# Substitutions in a minibinder against a Flavobacterium RES domain-containing protein

The target was a RES domain-containing protein from Flavobacterium.

Target sequence: MITVYNIRLEKYAGTLEASGRANRWNRQDEFVLYGASHISLAALELLAGTSLKPLAGKYVVLEIAIDVTDFARVDPRKLPENWRHVDAYADLQKLGSRWYQSKIDLVLQVPSAVVPYEYNYLVDTKHPDFAMRCRILRQLPFDFDNRFVAKNENK

Starting binder sequence: MKMTLEEFKEMVSNPRFEPNEAAVDYAIDFIVEYLGLDEEGLKKLRKMSNEELKKFMRENGLMF

Computed backbone of the complex, before any changes:
């Protein structure tokens, strides 16, 4: 069993739905949930996705249990040198799509583009085992430390 | 601490903007509130691809 973390708006916290929107490792209409190995990584992923501006709103950390004994892995040595840049998305999406379409492994471990020595775990929400093996353990209120929030612009 | 329209436009127009799911959900909620869209509008935006959403934002004065 592995535990992964996903930060989302409170109003979307009740289910483990994936939007099917294309991202670094999945193509449009591939329903992939991204879970970080640590809450701190999930927070950095959120911050990177908003150009380092903390989002206003009510957020929660989803603590997700995935009952698996093994998972597919991307070999970092086989990634293009620019894999952390948006220009590499087509190459990375090809790898992720192969995993997703095969329906063999529920989980794909990938390196984080934000902290490349840590991992994100992609979960195929359309895999036959998803409903049985994945569940929300906790929903934890999440706020960035106030030192990350925008300061008064007149000072 | 609600983001202003100018701050929103700066964020989504940044060439390094690589939104995750939460960032996209926030952006869609901002668009819905700013344009006064209903639940059908929200559902329509959530079904858009990244390119469709960018085009929509440009057409509605939400990107530079």
């Amino acid at each position: 069993m592995i535990t992964v973390y996903n930060i989302r708006l409170e109003k979307y916290a009740g289910t483990l739905e994936a939007s099917g929107r294309a991202n670094r490792w999945n193509r449009q209409d591939e329903f992939v949930l991204y879970g970080a190995s640590h809450i701190s990584l999930a927070a950095l992923e959120l911050l990177a996705g908003t150009s380092l501006k903390p989002l206003a709103g009510k957020y929660v950390v989803l603590e997700i249990a995935i009952d698996v004994t093994d998972f597919a892995r991307v070999d970092p040595r086989k990634l293009p040198e620019n894999w952390r840049h948006v220009d590499a998305y087509a190459d990375l999406q090809k790898l992720g799509s192969r995993w997703y379409q095969s329906k063999i492994d529920l989980v794909l471990q990938v390196p984080s583009a934000v902290v490349p020595y840590e991992y994100n775990y992609l979960v195929d929400t359309k895999h036959p085992d998803f409903a049985m093996r994945c569940r929300i353990l906790r929903q934890l209120p999440f706020d960035f430390d106030n030192r990350f929030v925008a300061k008064n612009e007149n000072k | 601490m609600k983001m202003t329209l100018e701050e929103f436009k700066e964020m989504v127009s940044n060439p390094r903007f690589e939104p995750n799911e939460a960032a996209v959900d926030y952006a869609i909620d901002f668009i819905v509130e700013y344009l006064g869209l209903d639940e059908e509008g929200l559902k329509k935006l959530r079904k858009m691809s990244n390119e469709e959403l960018k085009k929509f934002m440009r057409e509605n004065g939400l990107m530079f």

Every structure and every effect on binding described here came from computation, not from laboratory measurement.

## Phenylalanine 17 to leucine, alanine 23 to isoleucine

The binder's Phe17 rested against target Gly49, while its Ala23 grazed target Leu46, Gly49, Thr50 and Leu55. Predicted binding was essentially unchanged, and the starting design was kept. Ile23 pressed more closely against all four residues, but Leu17 only brushed the target, so a gain and a loss may have cancelled.

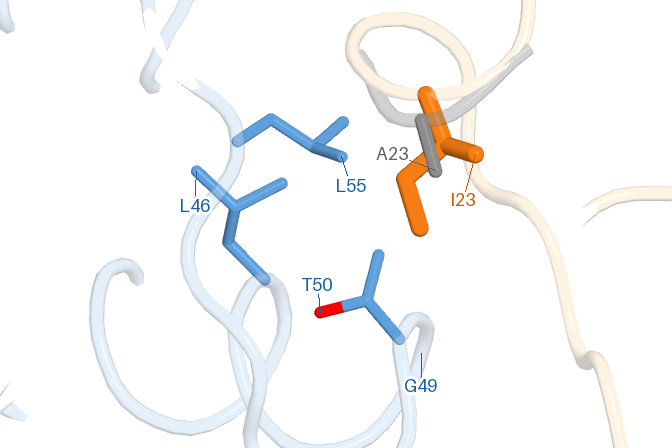
Alanine 23 to isoleucine near target Leu46, Gly49, Thr50 and Leu55, with the old side chain gray, the new one orange and target residues blue. In every panel, a dashed line is a polar contact in that particular model; the text goes by what most predictions agree on, which may be fewer bonds.

## Glutamate 10 to tyrosine, methionine 11 to threonine, aspartate 25 to glutamate, lysine 47 to alanine

Binder Glu10 skimmed target Lys53, Met11 lay against target Thr50 and Leu55, and Asp25 met target Tyr12. Lys47 had no lasting contact. This variant scored below the starting design. Glu25 added a salt bridge to target Arg8, but Tyr10 made no stable contact, and Thr11 and Ala47 made only faint ones. Losing methionine's nonpolar reach was one plausible cost, though the four substitutions could not be separated.

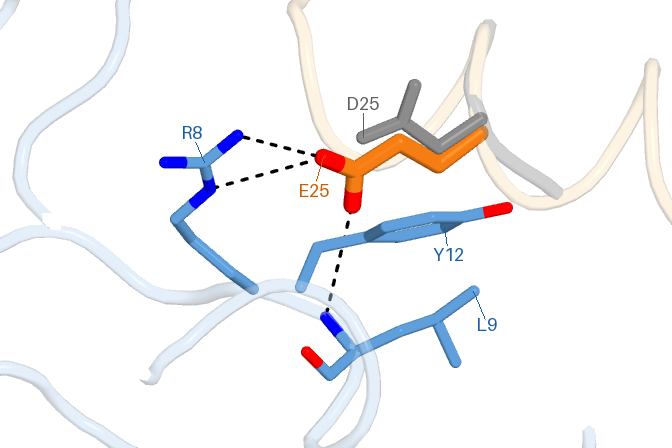
Aspartate 25 to glutamate, with target Arg8, Leu9 and Tyr12.

## Arginine 46 to tyrosine

The binder's Arg46 lay along target Tyr12 and hydrogen-bonded to it, while its backbone bonded to target Arg21. Predicted affinity fell. Of those interactions, Tyr46 kept only the hydrogen bond to Tyr12. A rigid ring probably could not follow this surface as arginine's long, flexible chain did.

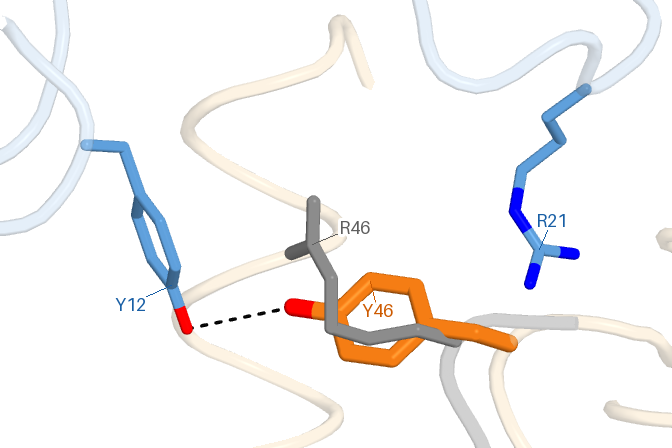
Arginine 46 to tyrosine, with target Tyr12 and Arg21.

## Aspartate 25 to tryptophan, asparagine 50 to methionine

Binder Asp25 sat against target Tyr12. Asn50 leaned on target Arg21 and hydrogen-bonded to the backbone of target Ala22. Predicted binding was weaker, and the variant could not be placed reliably on the target, so its contacts offered no explanation. Tryptophan's bulk or methionine's lack of a polar amide might have been responsible.

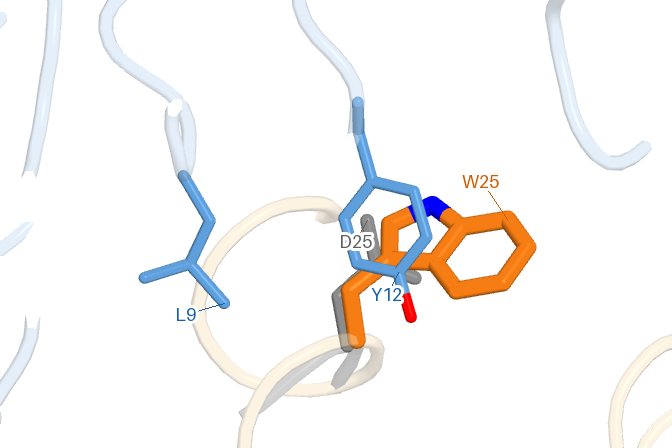
Aspartate 25 to tryptophan, with target Leu9 and Tyr12.

## Methionine 3 to leucine, glutamate 10 to lysine, proline 19 to glutamate, asparagine 20 to serine

Binder Met3 had no regular partner, Glu10 grazed target Lys53, and Pro19 grazed target Asn23. Asn20 touched target Leu46 and hydrogen-bonded to the backbone of target Glu45. Predicted affinity rose, and this variant became the best design so far.

Glu19 formed a salt bridge with target Arg24, lay against and hydrogen-bonded to target Tyr89, and bonded through its backbone to Asn23. These gains may have outweighed its proximity to the similarly charged Glu45. Leu3 settled against Lys53, while Lys10 and Ser20 made only light contacts. Nearby, binder Asn14 gained a hydrogen bond to the backbone of target Ala48. The credit belonged to the four substitutions as a group.

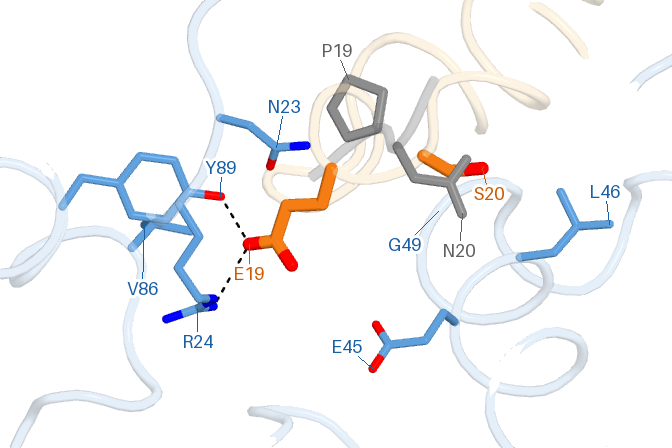
Proline 19 to glutamate and asparagine 20 to serine, with target Asn23, Arg24, Glu45, Leu46, Gly49, Val86 and Tyr89.

## Glutamate 7 to tryptophan, aspartate 25 to leucine

The binder's Glu7 lightly touched target Lys53, and its Asp25 still met target Tyr12. The variant scored far below the best design so far. Trp7 lay against Lys53 while binder Leu3 lost its hold there, and Leu25 stayed on Tyr12. These shifts hardly explained so large a drop, but removing two carboxylates facing a surface rich in lysine and arginine may have contributed.

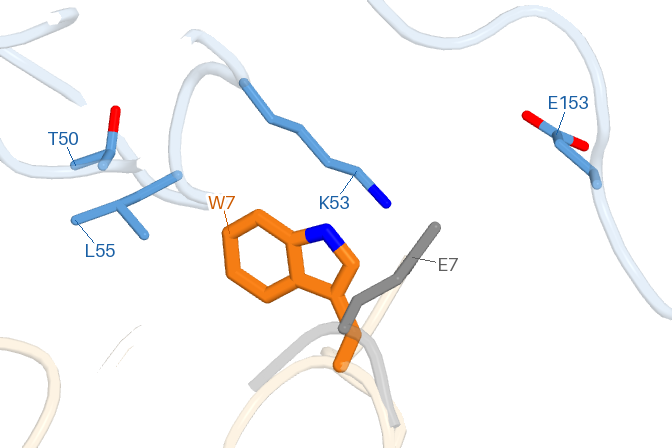
Glutamate 7 to tryptophan, with target Thr50, Lys53, Leu55 and Glu153.

## Glutamate 19 to leucine

Binder Glu19 linked target Asn23, Arg24 and Tyr89. With leucine in its place, predicted binding was weaker. Leu19 kept the backbone bond to Asn23 and the contact with Tyr89, but lost the salt bridge and the side-chain hydrogen bond. Binder Asn14 also let go of target Ala48. Because this substitution stood alone, it suggested that the carboxylate itself mattered, even with target Glu45 nearby.

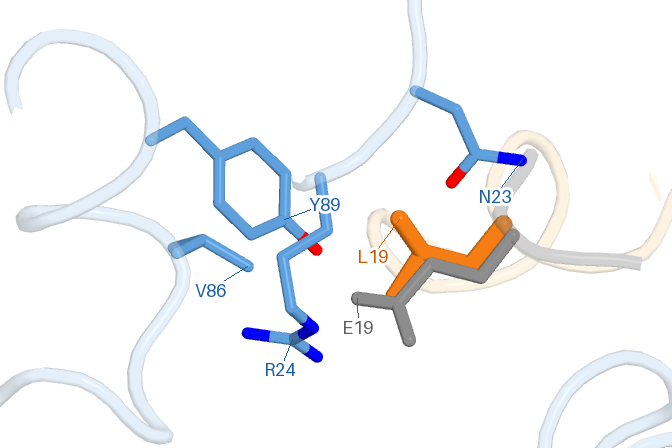
Glutamate 19 to leucine, with target Asn23, Arg24, Val86 and Tyr89.

## Methionine 11 to phenylalanine, valine 12 to isoleucine

In the binder's first helix, Met11 touched target Thr50, while Val12 had no consistent target contact. The pair scored above the best design so far and was carried forward. Phe11 spread across target Thr50, Ser51 and Pro54, and binder Leu3 and Glu7 drew against target Pro54 and Lys53, respectively. The flat, nonpolar ring probably suited this patch. Ile12 stayed off the target, although an indirect contribution remained possible.

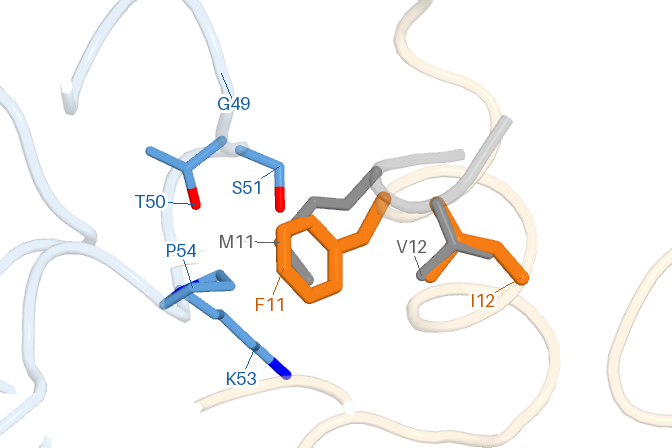
Methionine 11 to phenylalanine and valine 12 to isoleucine, with target Gly49, Thr50, Ser51, Lys53 and Pro54.

## Alanine 23 to valine

Binder Ala23, in the second helix, just reached target Leu46 and Gly49. Predicted affinity fell with valine. Val23 pressed on Gly49, while binder Asn14 lost both its contact with that glycine and its bond to target Ala48. The branched side chain may have displaced Asn14. Isoleucine had been tolerated here earlier, but alongside another substitution and before Asn14 had gained those contacts.

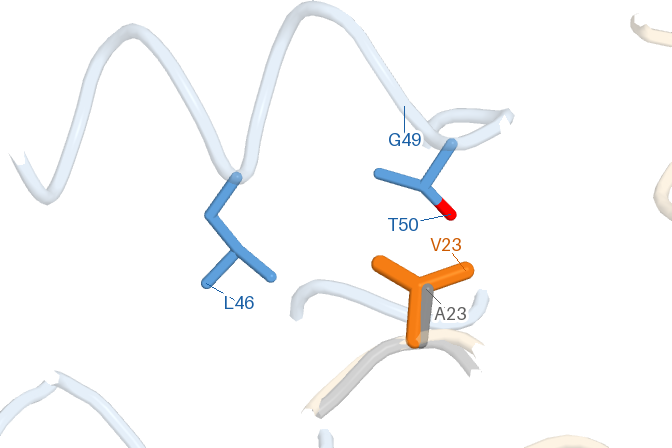
Alanine 23 to valine, with target Leu46, Gly49 and Thr50.

## Phenylalanine 11 to tryptophan, glutamate 21 to glutamine, alanine 22 to proline, arginine 46 to leucine

Binder Phe11 covered target Thr50, Ser51 and Pro54, and Glu21 bonded to target Ser19 and formed a salt bridge with target Arg21. Ala22 touched target Tyr59, while Arg46 engaged target Tyr12 and Arg21. Predicted binding was much weaker. Trp11 moved to target Leu52, Gln21 lost the salt bridge, Pro22 shifted to target Leu46, and the binder's new Leu46 only grazed Arg21. Disturbing several anchors at once likely accounted for the size of the loss.

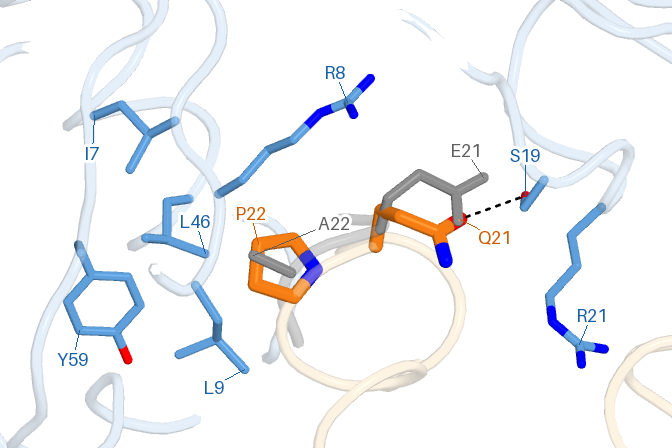
Alanine 22 to proline and glutamate 21 to glutamine, with target Ile7, Arg8, Leu9, Ser19, Arg21, Leu46 and Tyr59.

## Serine 20 to tyrosine

The binder's Ser20, in the loop before the second helix, brushed target Glu45 and Leu46. Predicted affinity fell sharply. Tyr20 made closer contact with both and hydrogen-bonded to the backbone of target Ile7. However, binder Leu3 and Glu7 came away from target Lys53, and Leu3 also left target Pro54. Accommodating the ring may have shifted the binder, trading distant contacts for local ones.

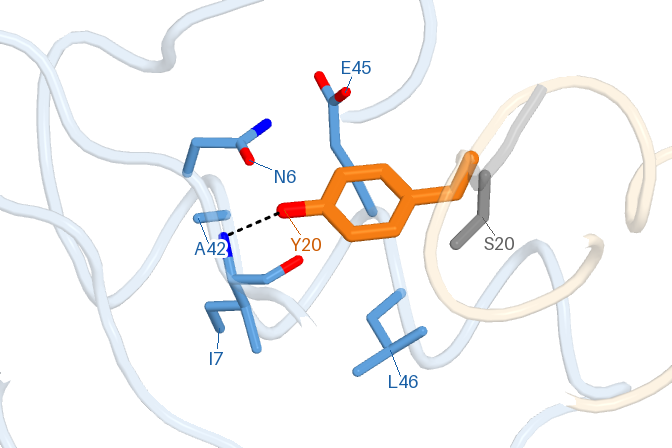
Serine 20 to tyrosine, with target Asn6, Ile7, Ala42, Glu45 and Leu46.

## Methionine 1 to tryptophan, glutamate 21 to proline, aspartate 25 to leucine, arginine 46 to methionine

Binder Met1 lay against target Lys53, and Glu21 bonded to target Ser19. Glu21 and Asp25 both formed salt bridges with target Arg21, while Asp25 and Arg46 both touched target Tyr12. This variant scored far below the best design so far. Trp1 reached target Ala56, Pro21 merely skimmed target Asn23, Leu25 kept only Tyr12, and Met46 kept only its backbone bond to Arg21. Depriving Arg21 of both acidic partners was a likely contributor.

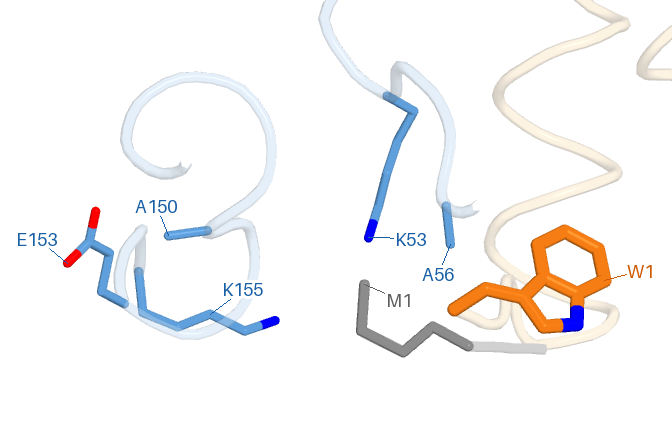
Methionine 1 to tryptophan, with target Lys53, Ala56, Ala150, Glu153 and Lys155.

## Methionine 1 to isoleucine, lysine 2 to arginine, glutamate 18 to methionine, alanine 23 to proline

The binder's Met1 rested on target Lys53, which Lys2 also grazed. Glu18 brushed target Asn23, and Ala23 brushed target Leu46 and Gly49. Predicted binding was weaker. Ile1 lost its contact, Arg2 and Met18 remained marginal, and Pro23 sat closer against Leu46 and Gly49. Proline lacks a backbone amide hydrogen and may have strained the helix, but no single cause was isolated.

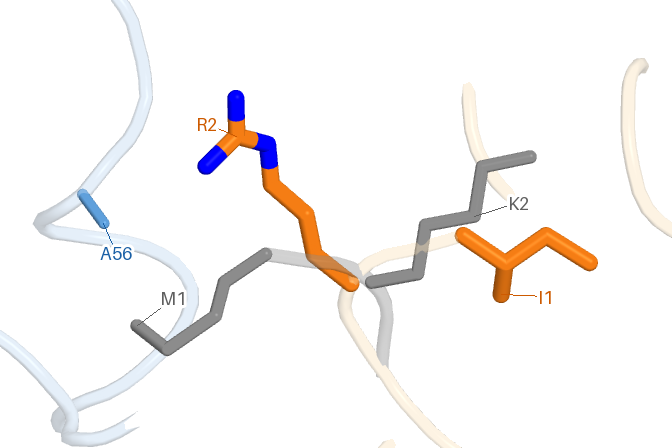
Methionine 1 to isoleucine and lysine 2 to arginine, with target Ala56 and the old binder laid onto the new pose.

## Phenylalanine 11 to tyrosine

Binder Phe11 lay across target Thr50, Ser51 and Pro54. Adding a hydroxyl to the ring lowered predicted affinity. Tyr11 kept Thr50 but exchanged the other two for target Leu55, and binder Leu3 and Glu7 lost target Lys53. Since tryptophan had also left this patch, the fit seemed to depend on phenylalanine's particular size and nonpolar edge.

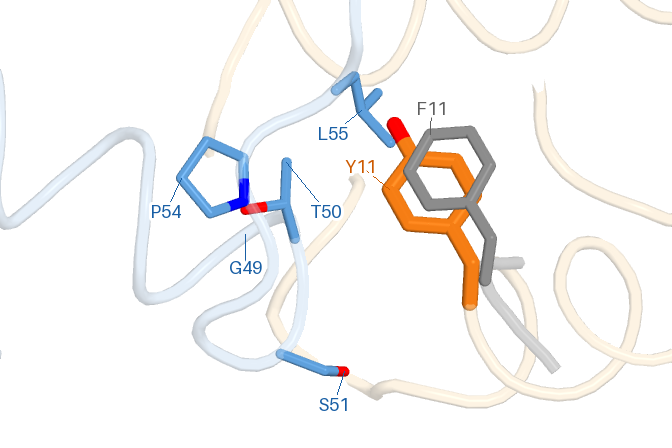
Phenylalanine 11 to tyrosine, with target Gly49, Thr50, Ser51, Pro54 and Leu55.

## Serine 20 to tyrosine, valine 32 to alanine

Binder Ser20 lightly touched target Glu45 and Leu46, while Val32 had no persistent target contact. Predicted binding was far weaker than for the best design so far. This time Tyr20 lay against target Glu45, Ala48 and Gly49, and Ala32 stayed clear. Binder Leu3 and Glu7 lost the same contacts as with Tyr20 alone, again suggesting that the ring was too bulky here.

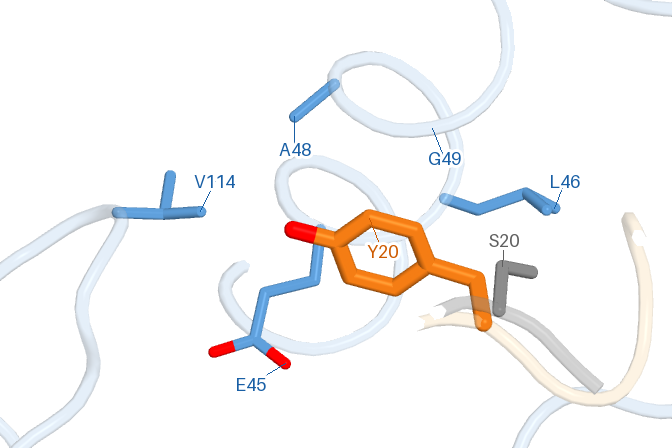
Serine 20 to tyrosine, with target Glu45, Leu46, Ala48, Gly49 and Val114.

## Glutamate 18 to phenylalanine

The binder's Glu18, a loop residue, made only glancing contact with target Asn23. The variant scored above the best design so far and replaced it. Phe18 touched Asn23 just as faintly, and no other contact changed, so the contacts did not explain the gain.

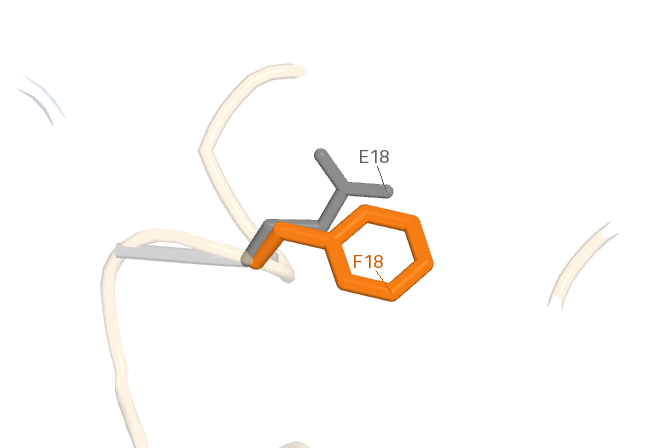
Glutamate 18 to phenylalanine, with no target residue close enough to be drawn.

## The final design

That last variant was the best overall, with a confidently modelled interface and much stronger predicted binding than the starting design. It carried the new binder residues Leu3, Lys10, Phe11, Ile12, Phe18, Glu19 and Ser20.

Final binder sequence: MKLTLEEFKKFISNPRFFESEAAVDYAIDFIVEYLGLDEEGLKKLRKMSNEELKKFMRENGLMF

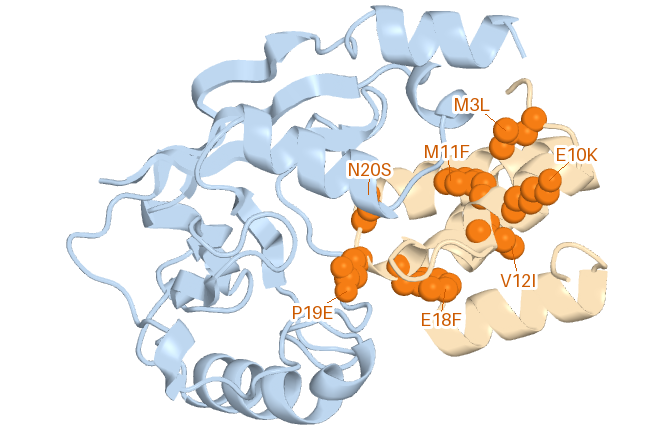
The final complex, with the target pale blue, the binder pale orange and side chains that differ from the start as orange spheres.

## What this target wants from a binder

The predictions favored close-fitting nonpolar side chains along the target's stretch from Thr50 to Pro54, supplied by binder Phe11 and Leu3, with Glu7 pairing with target Lys53. Beside them, binder Asn14 hydrogen-bonded to the target backbone at Ala48 and Thr50.

Elsewhere they favored acidic side chains facing basic ones. The clearest case was binder Glu19 with target Arg24 and Tyr89. Binder Glu21 paired with target Arg21, and Asp29 with target Lys11, though neither was tested alone. Binder Asp25 and the long chain of Arg46 held target Tyr12, and Asn50 bonded to the backbone of target Ala22. Phenylalanine was preferred to glutamate at binder position 18, for no evident reason.

The predictions argued against tyrosine at binder positions 11, 20 and 46, valine at 23, and leucine at 19. Variants that removed several charged residues from the interface also fared poorly. Small residues suited binder positions 20 and 23 in this design, where extra bulk often gained local contacts while costing others.